A tryptophan on one helix of the GrdX family protein sat in the middle of the site this nanobody was modelled against, with a leucine beside it and acidic residues on both flanks. All the structures here were computer-generated, and the binding effects were predicted from them rather than measured.

Target sequence: MNYVVLTNNPLTKQLVEEKTSHELQFIDGSVQAVLSKCEERFSKGNHFLAADPMGGRRARPFPYLTIILEKGKDAALEDWERIADYSVLNGKRIDKYINNSERLNEDFRILDYSLTKTALKL

Starting nanobody: QVQLVESGGGLVQAGGSLRLSCAASGFTSSSYYTHWYRQAPGKEREWVAAIININDKIHYADSVKGRFTISRDNAKNTVYLQMNSLKPEDTAVYYCNVLARNSSGSSGSYWGQGTQVTVSS

Predicted complex (target, then binder):
Amino acid sequence: MNYVVLTNNPLTKQLVEEKTSHELQFIDGSVQAVLSKCEERFSKGNHFLAADPMGGRRARPFPYLTIILEKGKDAALEDWERIADYSVLNGKRIDKYINNSERLNEDFRILDYSLTKTALKL
Amino acid sequence: QVQLVESGGGLVQAGGSLRLSCAASGFTSSSYYTHWYRQAPGKEREWVAAIININDKIHYADSVKGRFTISRDNAKNTVYLQMNSLKPEDTAVYYCNVLARNSSGSSGSYWGQGTQVTVSS
Repeated sequence: MNYVVLTNNPLTKQLVEEKTSHELQFIDGSVQAVLSKCEERFSKGNHFLAADPMGGRRARPFPYLTIILEKGKDAALEDWERIADYSVLNGKRIDKYINNSERLNEDFRILDYSLTKTALKL
Repeated sequence: QVQLVESGGGLVQAGGSLRLSCAASGFTSSSYYTHWYRQAPGKEREWVAAIININDKIHYADSVKGRFTISRDNAKNTVYLQMNSLKPEDTAVYYCNVLARNSSGSSGSYWGQGTQVTVSS
């Protein structure tokens, strides 16, 4: 199974490049930039969510996001709704993380990496 | 029952303009996503533009950026595609697609009948 991985996390970029043959798009930007790229993929067609980016629970607002897509059919309304819900939750909490220490941001990078590793079964 | 009606197609000289409309009915308005696609004879259907009603985000295909503008009139439940600086390669049947929930709450992907756009050189 070859996924398409969208991420702004350099640790996750490294994981995907070193341990998989999945397609990777690295976004040097915010969580909102990652979401916008996901919306572009949905709009072009032939892409849908392979995994819930929040694991089916309320998202924790943090500065890194990895979205895992699969090809083969168009995104359903439910896929769009999931990323829209994430965008609203993230937007409400982004200011609380604007002054994160580098150590806290490192912890968020490691968390996103670990969630991605689990979702890719690595 | 979800229904979509495209209109505004026609014959136009290169460099001209047309405005397409997609009038929608029969679905709940809380969350829906409207796309324009086009299909030329003998080619695969190509995405053109999208508008996301919940956050007003807009996306365009690279081939139409700067020339086409998508917009929405919530009072009329209608999405528009303003097409400027038209080229012969824009010639196609243009389709409106809506992802929405119908009146029964079921999600679906709905398509209009299409409207022909022909751009002569």

That tryptophan, target Trp80, was surrounded by binder residues Tyr33 and His35 from CDR1, Ile52 from CDR2 and Leu99 from CDR3. CDR2 also reached target Glu39, while CDR3 met target Glu78 and Glu81. Each step mutated the incumbent, meaning the best design so far, and was judged against it.

## Step 1

Tyr33Phe, His59Thr and Ser107Lys went in together. Tyr33 had rested against target Leu77 and Trp80, His59 in CDR2 had hydrogen-bonded to target Glu39, and Ser107 in CDR3 to target Glu78. Predicted affinity fell sharply, and the starting design stayed. The variant had no reliable binding pose, so its contacts could not identify a culprit.

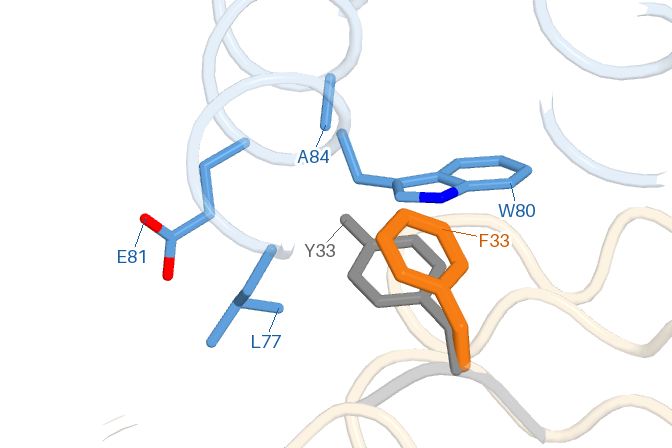
Tyr33Phe overlaid on the earlier pose, with the old side chain gray, the new one orange, and target Leu77, Trp80, Glu81 and Ala84 blue. These views use one predicted model apiece and draw its polar contacts as dashes; a bond that most other predictions lack is treated as absent in the text.

## Step 2

Tyr33Glu, His59Lys and Ser107Asn replaced the same ring and the same two hydrogen-bonding side chains. This set was predicted to bind far worse, with no dependable pose. A carboxylate probably suited the greasy surface of target Leu77 and Trp80 poorly, though it was not tested alone.

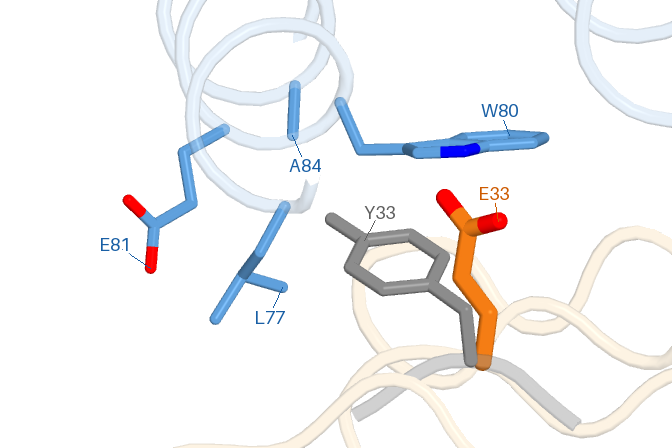
Tyr33Glu overlaid on the earlier pose, near target Leu77, Trp80 and Glu81.

## Step 3

Ile52Leu and Arg101Gly accompanied Ser107Lys. Ile52 had touched target Glu39 and Trp80, while Arg101 in CDR3 had formed salt bridges with target Glu78 and Glu81. The combination was predicted to be severely damaging and could not be placed with confidence. Removing both of Glu78's partners, Arg101 and Ser107, may have unmoored CDR3.

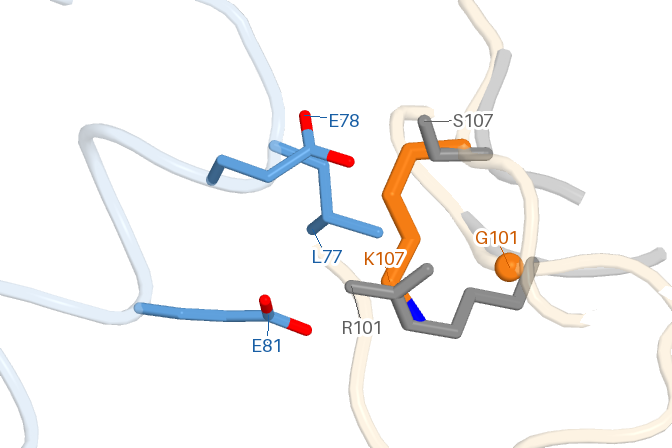
Ser107Lys and Arg101Gly on the earlier pose, with target Leu77, Glu78 and Glu81.

## Step 4

Next came Ser31Asn, His59Trp and Arg101Ser. Ser31 in CDR1 had no regular partner, His59 had lain against target Ser36, Glu39 and Glu40, and Arg101 had supplied its salt bridges. Predicted affinity dropped steeply, and no convincing pose emerged. Lost charge at 101 and added bulk at 59 were both plausible causes.

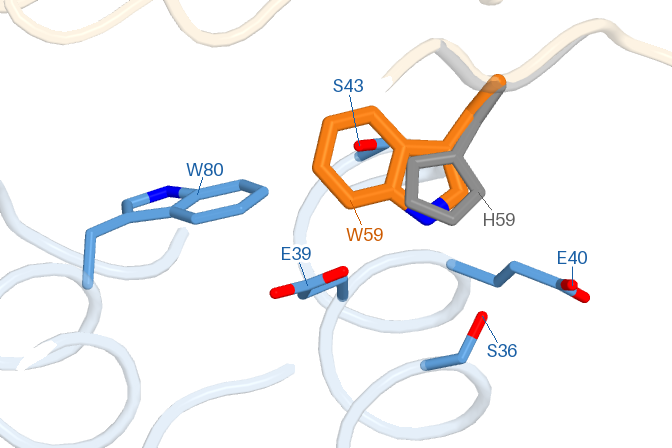
His59Trp on the earlier pose, among target Ser36, Glu39, Glu40, Ser43 and Trp80.

## Step 5

His35Val changed a residue that had contacted target Ser43 and Trp80, while His59Tyr and Arg101Lys changed partners of the target's glutamates. The variant was predicted to bind much worse and lacked a trustworthy pose. Keeping a positive charge at 101 was evidently not enough to carry this combination.

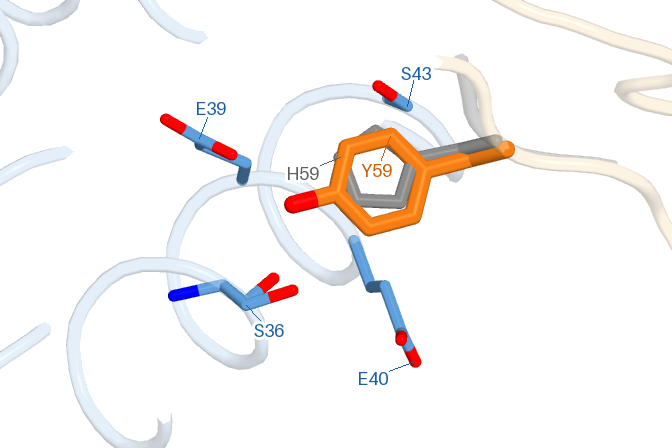
His59Tyr on the earlier pose, beside target Ser36, Glu39, Glu40 and Ser43.

## Step 6

Tyr33Glu was combined with Leu99Asp and Ala100Gly in CDR3. Tyr33 and Leu99 had both leaned on target Trp80, whereas Ala100 had only grazed target Leu77. The mutations were predicted to be highly damaging, leaving the pose uncertain. Two acids in place of hydrophobic contacts, on an already acidic site, were the likely problem.

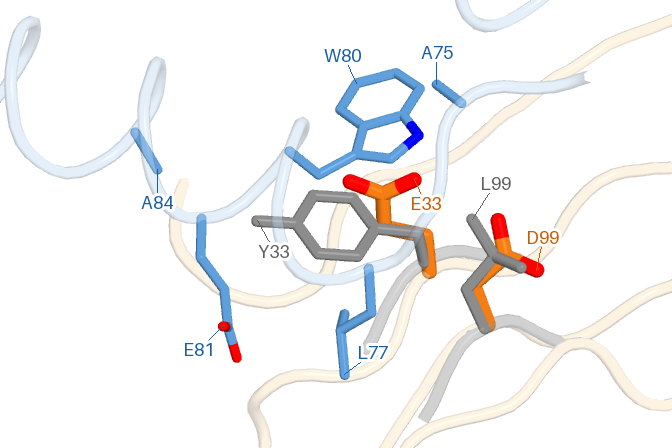
Tyr33Glu and Leu99Asp on the earlier pose, around target Leu77, Trp80 and Glu81.

## Step 7

Lys57Phe, on its own, replaced the CDR2 lysine that had formed a salt bridge with target Glu39. Predicted affinity fell. The new ring lay against target Ser36 and Glu39, but the salt bridge was gone, as was the hydrogen bond from binder His59 to Glu39. Packing apparently could not repay the lost polar interactions.

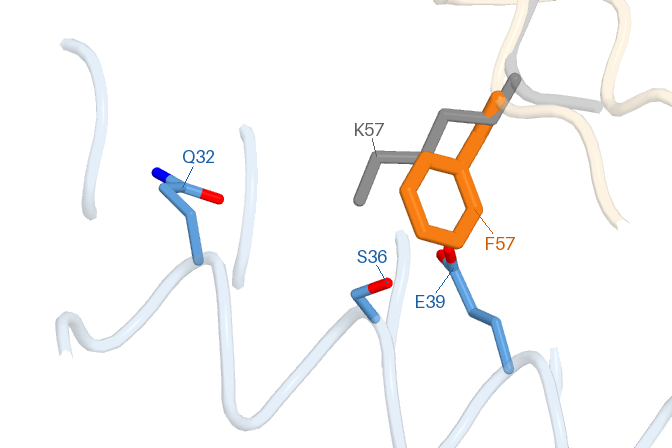
Lys57Phe with target Gln32, Ser36 and Glu39.

## Step 8

Ser31Ala took the hydroxyl off a residue with no consistent target contact. It was predicted to be tolerated, with binding about unchanged, and was not kept. The alanine just brushed target Leu77, and the serine had presumably contributed little.

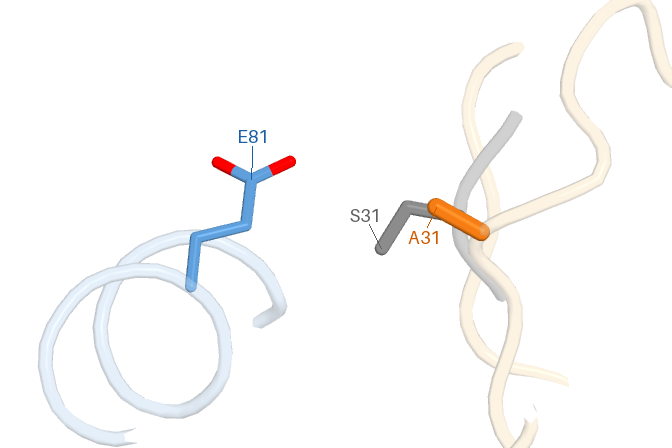
Ser31Ala near target Glu81.

## Step 9

Ser107Lys was now tried alone. The serine had touched target Leu77 as well as hydrogen-bonding to Glu78. The mutant was predicted to bind far worse, with no reliable pose. Despite the nearby acids, a long cation seemed unable to replace a small, well-placed hydroxyl. This mutation could have been enough to sink steps 1 and 3.

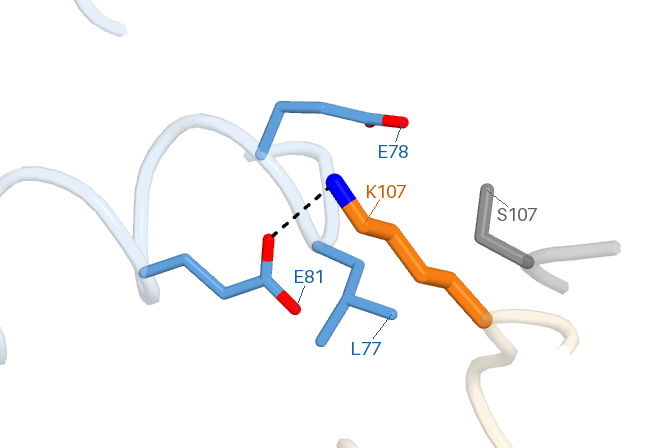
Ser107Lys with target Leu77, Glu78 and Glu81.

## Step 10

Tyr33Trp, Ala100Lys and Ser107Asp enlarged three residues that had all touched target Leu77, the alanine only faintly. Predicted affinity fell a long way, and the model found no secure placement. Crowding, or repulsion between binder Asp107 and target Glu78, might have been responsible.

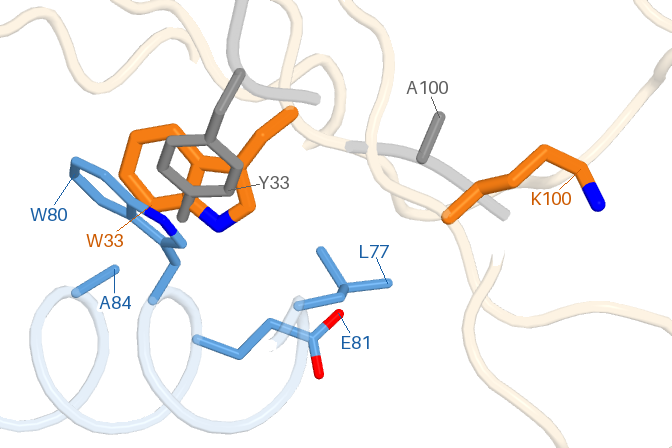
Tyr33Trp and Ala100Lys with target Leu77, Trp80, Glu81 and Ala84.

## Step 11

Ser31Lys, His59Phe and Ser107Tyr altered the unengaged CDR1 serine and the hydrogen-bond partners of target Glu39 and Glu78. Together they were predicted to be very damaging, with no credible pose. Phenylalanine could not reproduce the histidine's hydrogen bond, and tyrosine may have been too large at 107, but the effects could not be separated.

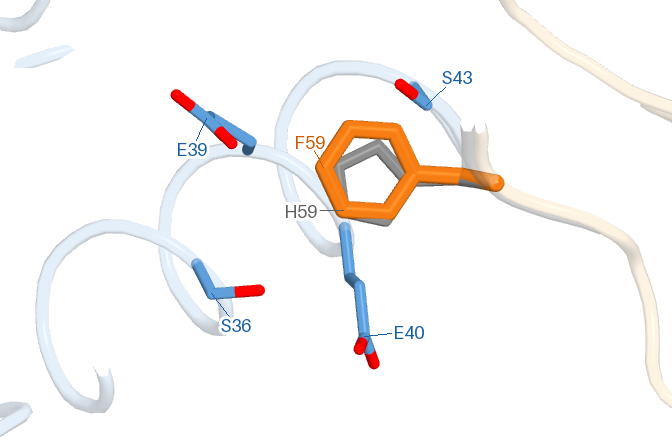
His59Phe on the earlier pose, next to target Ser36, Glu39, Glu40 and Ser43.

## Step 12

Ser31Arg put a long, charged side chain where the serine had made no lasting contact. Predicted affinity rose, and this became the incumbent. Arg31 formed a salt bridge with target Asp85, probably helping because it recruited an unused acid without sacrificing an existing contact.

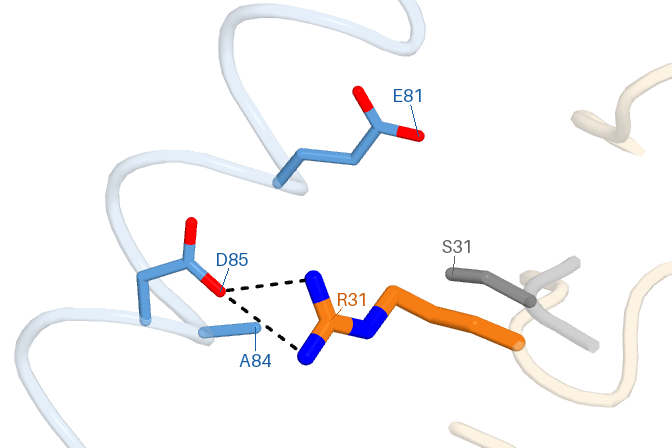
Ser31Arg with target Glu81, Ala84 and Asp85.

## Step 13

Arg31Pro, Ala50Pro and Lys57Asp followed. Arg31 had paired with target Asp85, Ala50 in CDR2 had skimmed target Ser43, and Lys57 had bonded to target Ser36 and Glu39. The variant was predicted to bind much worse and gave no dependable pose. It removed two salt bridges and put an acid near Glu39, and the prolines may also have strained the backbone.

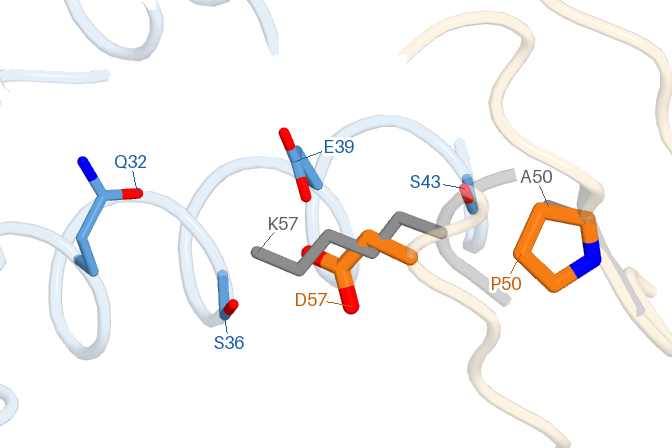
Lys57Asp and Ala50Pro on the earlier pose, with target Gln32, Ser36, Glu39 and Ser43.

## Step 14

Tyr33Phe, alone on the Arg31 incumbent, removed the hydroxyl from the ring lying against target Leu77 and Trp80. It was predicted to be advantageous and was carried forward. Phe33 kept both contacts and added target Glu81 and Ala84. Binder Arg31 gained a salt bridge to Glu81, and binder Ile54 met Ala84. The smaller, less polar ring perhaps let the loops settle closer. In step 1, its companions had hidden any such benefit.

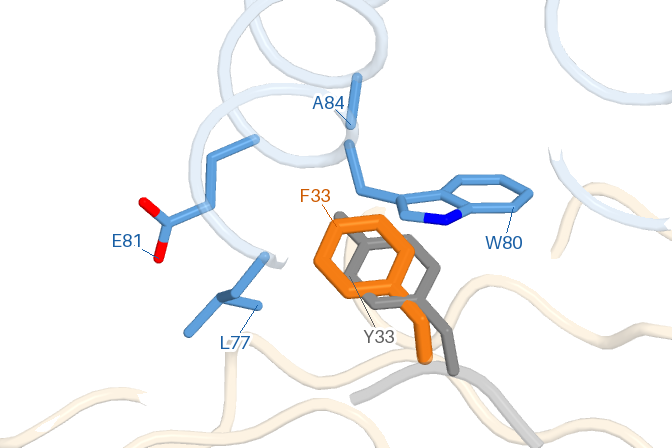
Tyr33Phe with target Leu77, Trp80, Glu81 and Ala84.

## Step 15

Ile54Arg swapped out the CDR2 residue that had just come to rest on target Ala84. Predicted affinity went down, so isoleucine stayed. The arginine found no stable partner, and binder Arg31 lost its bridge to target Glu81. An unpaired charge was apparently a poor trade for a hydrophobic contact.

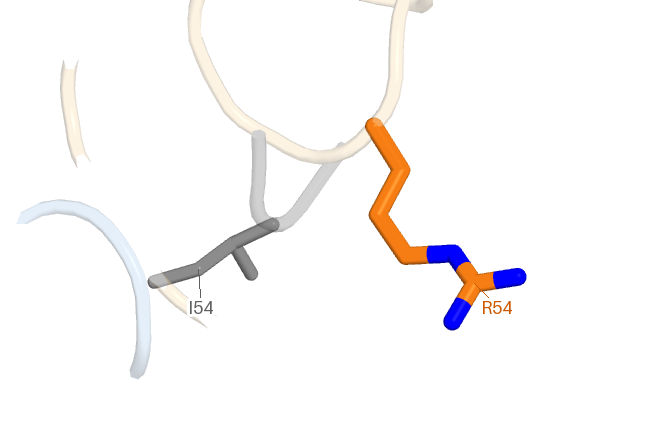
Ile54Arg, with the old binder overlaid on the new pose and no target residue near enough to draw.

## Step 16

Arg101Phe replaced the side chain that had lain along target Leu77 and bridged to Glu78 and Glu81. It was predicted to be severely damaging, and no reliable pose remained. As a single mutation, it was the clearest hint that this position needed its salt bridges, which a hydrophobic ring could not supply.

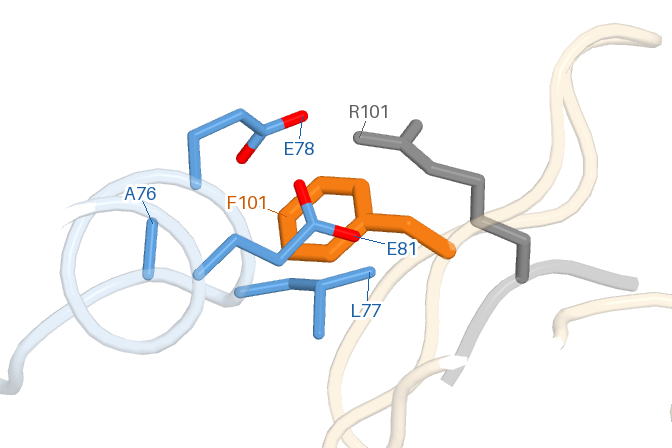
Arg101Phe on the earlier pose, with target Ala76, Leu77, Glu78 and Glu81.

## Step 17

Ile52Asn, Lys57Arg and Ala100Gly arrived together. Ile52 had contacted target Glu39 and Trp80, Lys57 had bonded to target Ser36 and Glu39, and Ala100 had scarcely reached target Leu77. The variant was predicted to bind better and became the incumbent.

Asn52 gave up the Trp80 contact and hydrogen-bonded to Glu39, as binder Asn55 now did too. Arg57 kept the Glu39 salt bridge and hydrogen-bonded to target Gln32 instead of Ser36, while Gly100 stayed marginal. Binder Tyr37 lost a hydrogen bond to the backbone of target Ser43. The richer polar network around Glu39 probably outweighed the losses, though no single mutation could be credited.

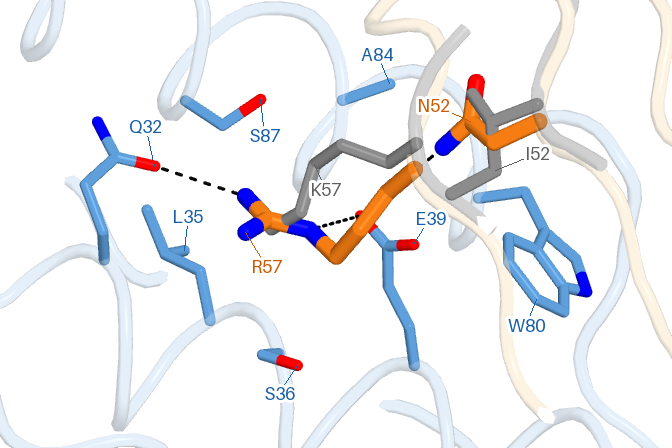
Lys57Arg and Ile52Asn with target residues including Gln32, Ser36, Glu39 and Trp80.

## What the predictions favored

The best design carried Ser31Arg, Tyr33Phe, Ile52Asn, Lys57Arg and Ala100Gly. It had a confidently modelled interface and was predicted to bind far better than the start.

Final sequence: QVQLVESGGGLVQAGGSLRLSCAASGFTSSRYFTHWYRQAPGKEREWVAAINNINDRIHYADSVKGRFTISRDNAKNTVYLQMNSLKPEDTAVYYCNVLGRNSSGSSGSYWGQGTQVTVSS

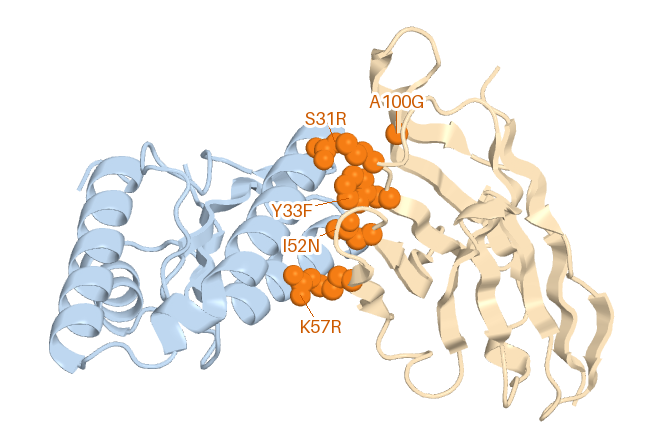
The final complex, with the target pale blue, the binder pale orange and the changed side chains as orange spheres.

The predictions favored a hydrophobic center ringed by well-placed partners for the target's acids. Binder Phe33 and Leu99 covered target Leu77 and Trp80, with binder His35 and framework Trp47 alongside at target Ser43. Around them, the preferred pattern was arginine at binder position 31 for target Glu81 and Asp85, at 57 for Glu39, and at 101 for Glu78 and Glu81. Binder Asn52, Asn55 and His59 added hydrogen bonds to Glu39, although none was tested alone. Position 107 did best with its small serine, and 54 with hydrophobic isoleucine.

The predictions argued against trading the salt bridges at 57 or 101 for aromatic packing and, less directly, against acids facing Trp80 or Glu39. They also discouraged adding positive charge indiscriminately, as at 54 and 107: an extra cation appeared to help only when it reached an acid and displaced nothing useful.